Mutations at a nanobody interface with GABARAPL2

The nanobody covers a surface of gamma-aminobutyric acid receptor-associated protein-like 2 (GABARAPL2) formed by an exposed strand edge and neighbouring helices, where hydrophobic side chains lie among lysines and arginines. In the starting design, CDR3 pairs with the strand, while CDR1 and CDR2 rest against one of the helices.

Target sequence: KTWLFRQAFEHRCVESAKIRAKYPDRVPVIVEKVSGSQIVDIDKRKYLVPSDITVAQFMWIIRKRIQLPSEKAIFLFVDKTVPQSSLTMGQLYEKEKDEDGFLYVAYSGENTFGF

Starting nanobody sequence: QVQLVESGGGLVQPGGSLRLSCAASGFAASGIPVLIMGWFRQAPGQGLEAVAAIDLFRGETYYADSVKGRFTISRDNSKNTLYLQMNSLRAEDTAVYYCAALAESDGDFIYISYYWGQGTLVTVSS

Predicted complex (target, then binder):
């Protein structure tokens, strides 16, 4: 567990640092479904997005990626908190990035994290 | 192979109207489908300002406060053409207007990238 976690962590650190160096105007994001949510799974989890797009625009991208019907709700969470939709992804990244250099965004069909 | 081509710019008097068009081609065929389209503008000596955007899935729109109520972004049923209807034009709307697309491509990441047209000049002057 500890050895395997350190190897995976180190790999993610290297990956995020390399991609940030290559694309300084973009931020790396990992998107995951909230455990237990009934919403459809996303098929690709790693995203590289321009820093200047808003959280609201990123929600549009995720909705399209999972082809969510217009009547179905989606909620985004960072560290179990709903981020302001007007923040840019760059602002959110700097505030909430993980130690491994990725921003982790969870999505759910329910407006409660894990409950 | 991918291309955005603007048209419709020109000289117009204050209070007048213009309709900008942007034809997009090659994106889906190149495996980089467009997610959001929009218009940016750059006045002389200024940075780029986002003017309006529309997502291509739900048709939701965004407008800068400076243009709300005067400009309308839309897509034709022909699907590959974006429009900006500009009404009640003012001198401060003078700028080069750029069509932009935010498109995705697959790799080790899903890459979300801007693509740009070459711009069309709008001059609002007596």

Residues are numbered sequentially along each chain, without an antibody numbering scheme, and all mutations are in the binder. Every structure and every effect on binding is a computational prediction rather than a measurement. Each candidate is made from, and compared with, the incumbent, meaning the best design so far.

Incorporating S113R in CDR3 is predicted to reduce affinity sharply. S113 hydrogen-bonds to target R26, whereas the arginine variant cannot be placed reliably on the target. A long, positive side chain beside R26 plausibly brings both repulsion and crowding. The starting design remains the incumbent.

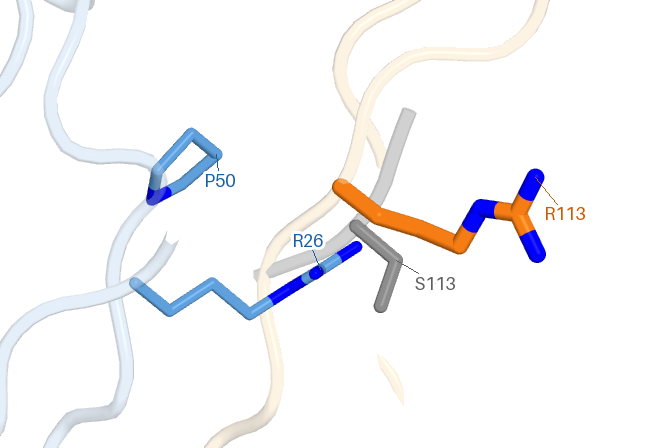
Close-up of S113R with target R26 and P50, showing the old side chain in gray, the new one in orange and target residues in blue. Dashes in these pictures mark polar contacts in a single prediction; a bond that most other predictions lack is treated as absent in the text.

The candidate with F57H in CDR2 and D106Y in CDR3 is a weaker predicted hit than the incumbent and is set aside. F57 lies against target R63, K64, Q67 and L68, but the smaller, more polar histidine holds no lasting contact. Y106 trades a salt bridge with target R65 for a hydrogen bond and packing. Binder I110 also loses contact with R65, and binder I112 loses its backbone hydrogen bond to target R26. Either mutation could account for the decline.

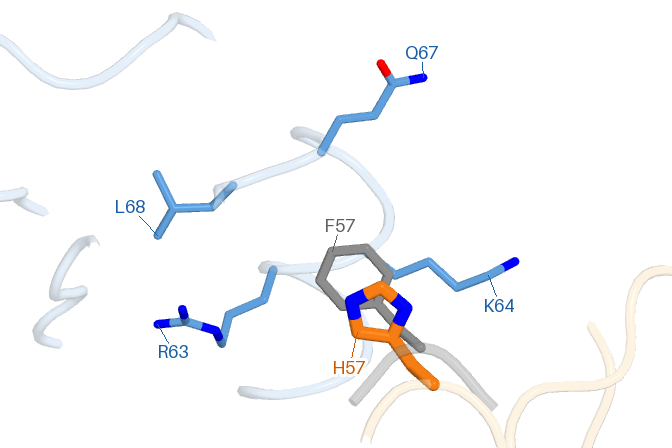
Close-up of F57H with target R63, K64, Q67 and L68.

With F109Y and Y114G together in CDR3, interaction with the target is expected to be strongly disfavoured. In the incumbent, F109 sits among target E15, I19, K46, Y47, L48 and F102, while Y114 rests on target P50 and D52 and hydrogen-bonds to the latter. Glycine removes that tyrosine side chain entirely, but the candidate yields no trustworthy complex, and this result alone cannot separate the two mutations. The pair is not kept.

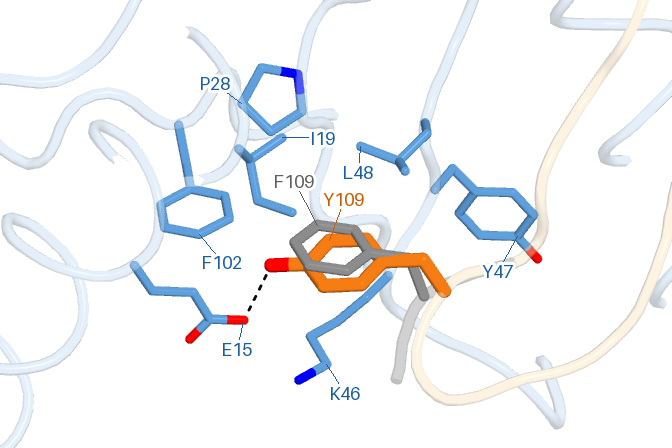
Close-up of F109Y with target E15, I19, P28, K46, Y47, L48 and F102.

The variant with F109Y alone is predicted to bind more avidly than the incumbent. The ring keeps its packing against target I19, K46, Y47, L48 and F102, and the residue now hydrogen-bonds to target E15. Binder I36 also gains contact with target I61. Tyrosine appears to suit a hydrophobic pocket with an acidic partner for its hydroxyl, and the result points to Y114G as the liability in the preceding pair. F109Y is carried forward.

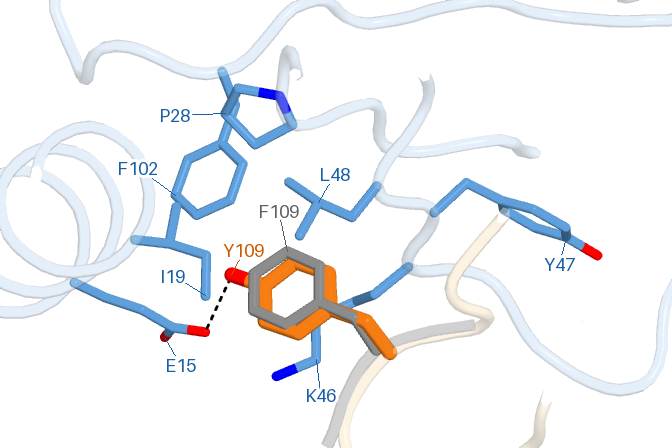
Close-up of F109Y among target residues including E15, I19, L48 and F102.

Introducing I112F in CDR3 is predicted to lower affinity greatly. I112 makes backbone hydrogen bonds to target R26 and L48 and fits its side chain against target V49, P50 and I61. With phenylalanine, no dependable binding mode emerges. The ring is probably too large for this space and may pull the paired backbones apart, so isoleucine stays.

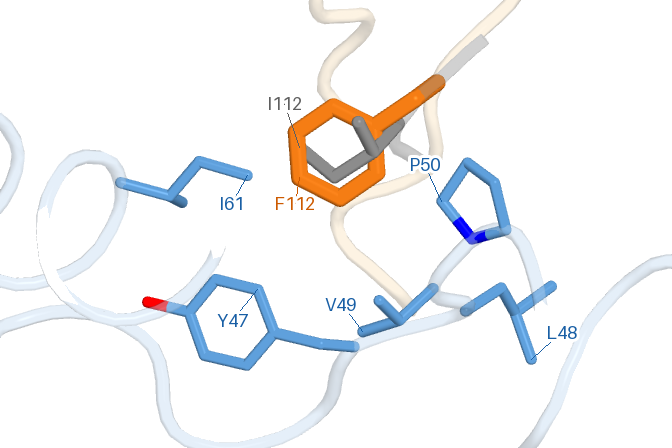
Close-up of I112F with target Y47, L48, V49, P50 and I61.

The candidate with I110V in CDR3 is computed to be a hit comparable to the incumbent. Valine preserves the backbone hydrogen bonds with target K46 and L48 and the packing against K44 and Y47. It no longer reaches target R65, and binder I36 loses contact with target I61, apparently at little cost. Both side chains are beta-branched and suit a strand, which may explain the tolerance. The incumbent is unchanged.

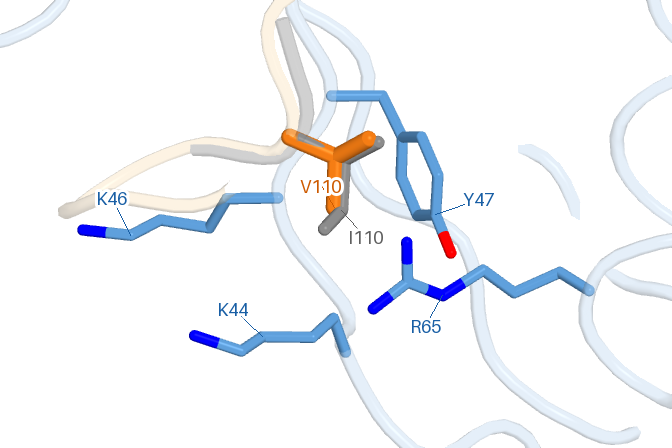
Close-up of I110V with target K44, K46, Y47 and R65.

Under the S113Y variant, the modelled interaction is heavily disfavoured, and the mutation is dropped. The serine that hydrogen-bonds to target R26 gives way to a large ring, and the binder's placement becomes uncertain. Because neutral tyrosine fares poorly just as arginine does, bulk is a likelier shared cause than charge.

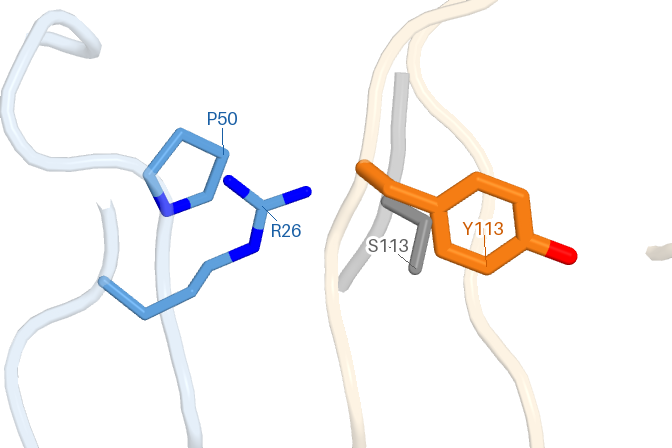
Close-up of S113Y with target R26 and P50.

The G107M variant, in CDR3, is expected to bind far less avidly than the incumbent. G107 only grazes target K44, and the methionine variant gives no reliable complex, so direct contacts do not explain the loss. The loop may need a backbone conformation that glycine adopts most easily. Glycine is retained.

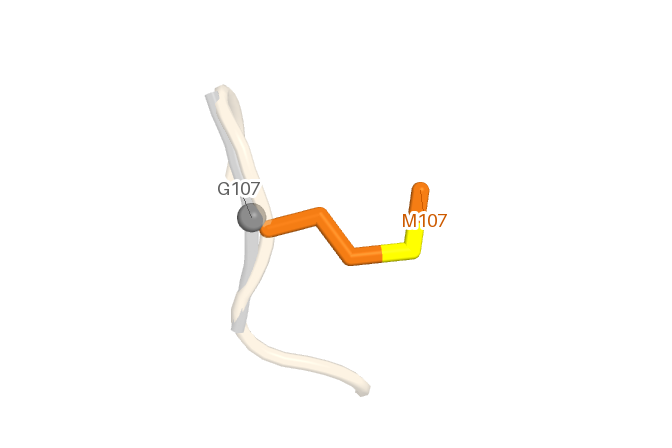
Close-up of G107M, with no target residue near enough to be drawn.

Incorporating I110Y is expected to reduce affinity severely, and the incumbent stands. I110 lies against target K44, Y47 and R65 while its backbone pairs with the target strand, but no convincing arrangement is found for tyrosine. Given that valine is tolerated, the position seems to require a compact, branched side chain.

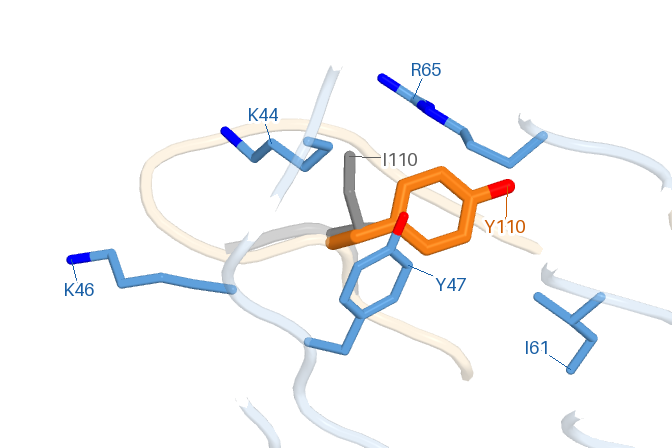
Close-up of I110Y with target K44, K46, Y47, I61 and R65.

The candidate with L102F and Y109F, both in CDR3, is a much weaker predicted hit and is discarded. In the incumbent, binder L102 touches target I53 and Y109 hydrogen-bonds to target E15; the candidate's own contacts are too uncertain to describe. Reverting to F109 removes the hydroxyl and undoes an earlier gain. The size of the drop suggests that a ring at binder position 102 adds a penalty, although L102F is not examined alone.

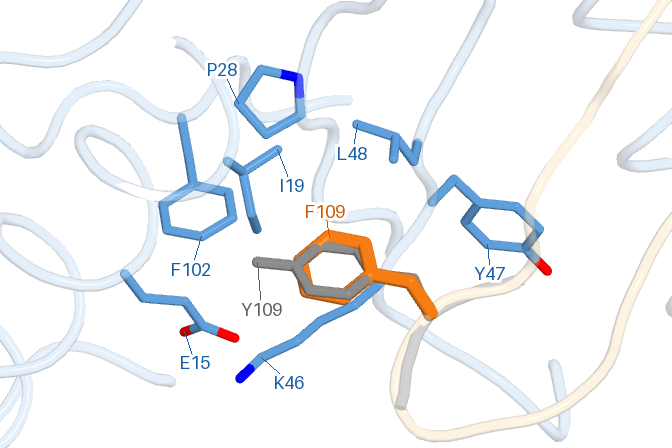
Close-up of Y109F with target residues including E15, I19, K46 and L48.

With Y109M, interaction with the target is predicted to be disfavoured. Methionine still lies against target I19, K46, Y47 and L48, but lacks the hydrogen bond to E15 and the contact with target F102. Elsewhere, binder L102 gains target P50, while binder I36 loses target I61 and binder F57 loses target Q67 and L68. A flexible hydrophobic chain seems only a partial substitute for a ring bearing a hydroxyl, and Y109 stays.

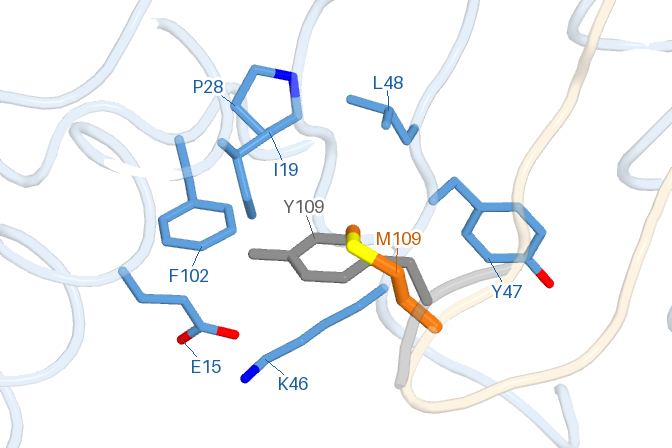
Close-up of Y109M with target residues including E15, I19, Y47 and F102.

The L35D variant, in CDR1, is predicted to bind more avidly than the incumbent. Leucine rests against target I61 and K64, whereas aspartate keeps the I61 contact and forms a salt bridge with K64. Pairing with the lysine's charge appears more useful than packing alone, even though binder D106 loses its salt bridge with target R65. The new incumbent carries L35D and F109Y.

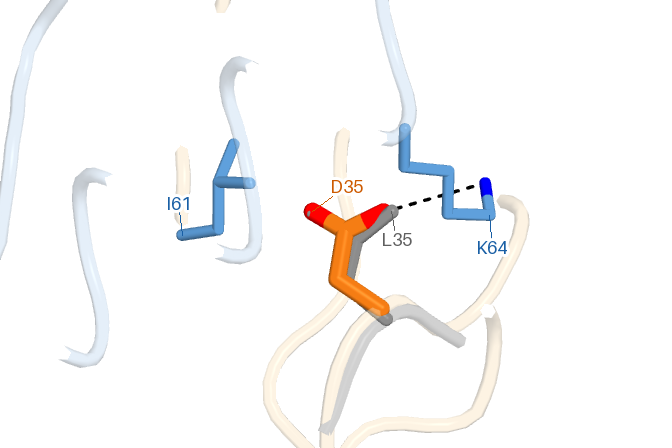
Close-up of L35D with target I61 and K64.

Combining V34R in CDR1 with Y111V in CDR3 is predicted to cut affinity steeply. V34 only brushes target K64, and arginine finds no stable partner near this basic helix. Y111 lies against target Y23 and L48; valine keeps L48 and touches R26 but gives up Y23. Binder D108 gains a salt bridge with target K46 while approaching the like-charged E15, against which Y109 now packs. Binder I36 loses target I61, and binder F57 loses target R63 and L68. Charge repulsion and lost aromatic packing may both contribute, and neither mutation is kept.

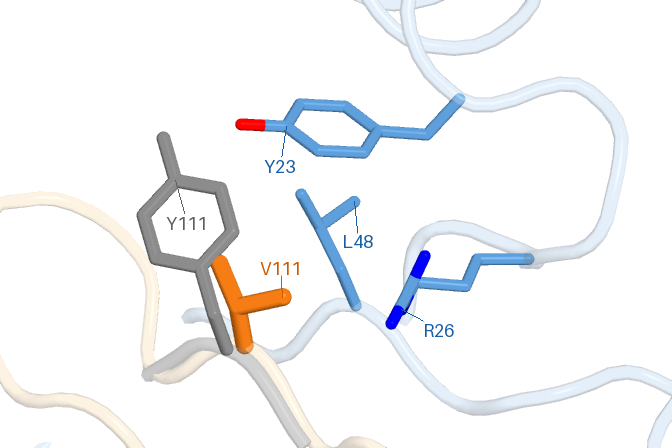
Close-up of Y111V with target Y23, R26 and L48.

The candidate with V34Y is computed to be a far weaker hit than the incumbent and is rejected. Valine's marginal contact with target K64 does not account for this, and the tyrosine variant has no well-defined position on the target. A large side chain here may disturb the shape of CDR1, which would also be consistent with the candidate containing V34R.

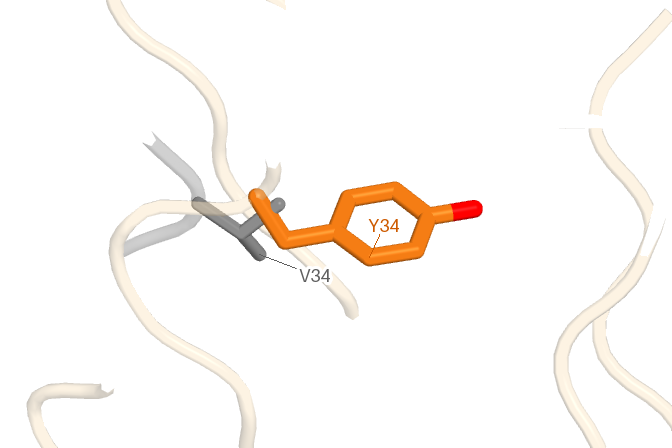
Close-up of V34Y, with no target residue close enough to appear.

With L56V in CDR2 and I110V in CDR3, interaction with the target is expected to be favoured, and both are carried forward. L56 has no persistent target contact, whereas V56 settles against target K64. V110 again keeps the strand pairing and its contacts with target K44 and Y47 while releasing R65, and binder D106 regains its salt bridge with that arginine. The neutral result for I110V alone suggests that L56V contributes, but it predates L35D, so the gain may depend on the combination.

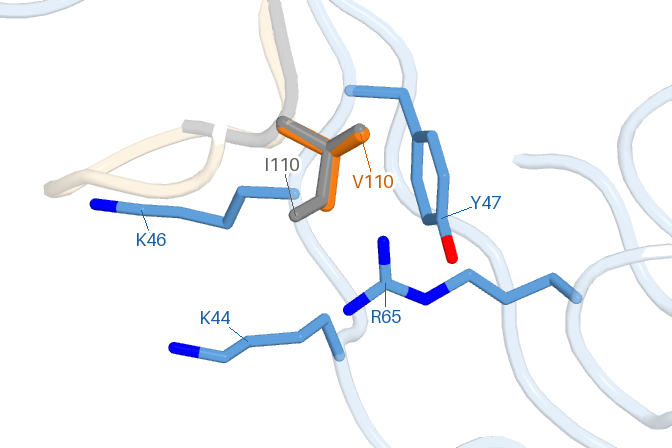
Close-up of I110V with target K44, K46, Y47 and R65.

The best design overall carries L35D, L56V, F109Y and I110V. Its predicted binding is far better than that of the starting nanobody, and its interface is modelled with confidence.

Final nanobody sequence: QVQLVESGGGLVQPGGSLRLSCAASGFAASGIPVDIMGWFRQAPGQGLEAVAAIDVFRGETYYADSVKGRFTISRDNSKNTLYLQMNSLRAEDTAVYYCAALAESDGDYVYISYYWGQGTLVTVSS

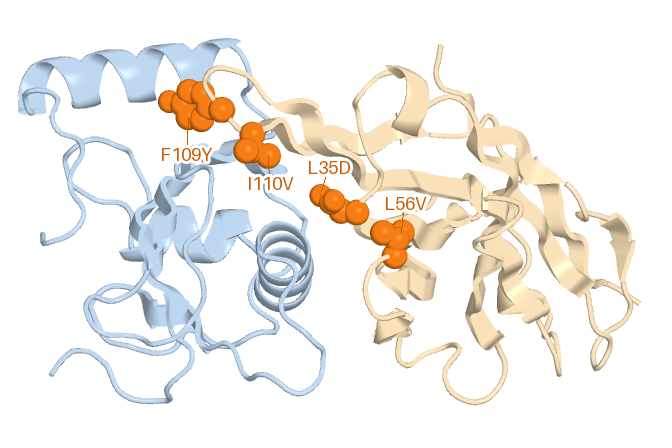
The whole final complex, with the target in pale blue, the binder in pale orange and the side chains that differ from the start as orange spheres.

Against this target, the predictions favour a CDR3 that pairs with the backbone of target K46 and L48 through binder positions 110 and 112, with valine or isoleucine at 110 and isoleucine at 112. Tyrosine is preferred at 109, where it fills a pocket and reaches target E15, and a small serine at 113 suits target R26. Binder Y114, against target P50 and D52, appears important, and Y111 may be too, although the evidence for both comes from paired mutations.

Along the basic helix, the favoured design sets acidic side chains against positive charges, with binder D35 at target K64 and binder E104 and D106 at target R65. Binder I36, V56 and F57 supply the accompanying hydrophobic packing. The predictions argue against aromatic rings at binder positions 110 and 112, and possibly 102, and against large side chains at 34, 107 and 113, even where the original residue makes little contact with the target.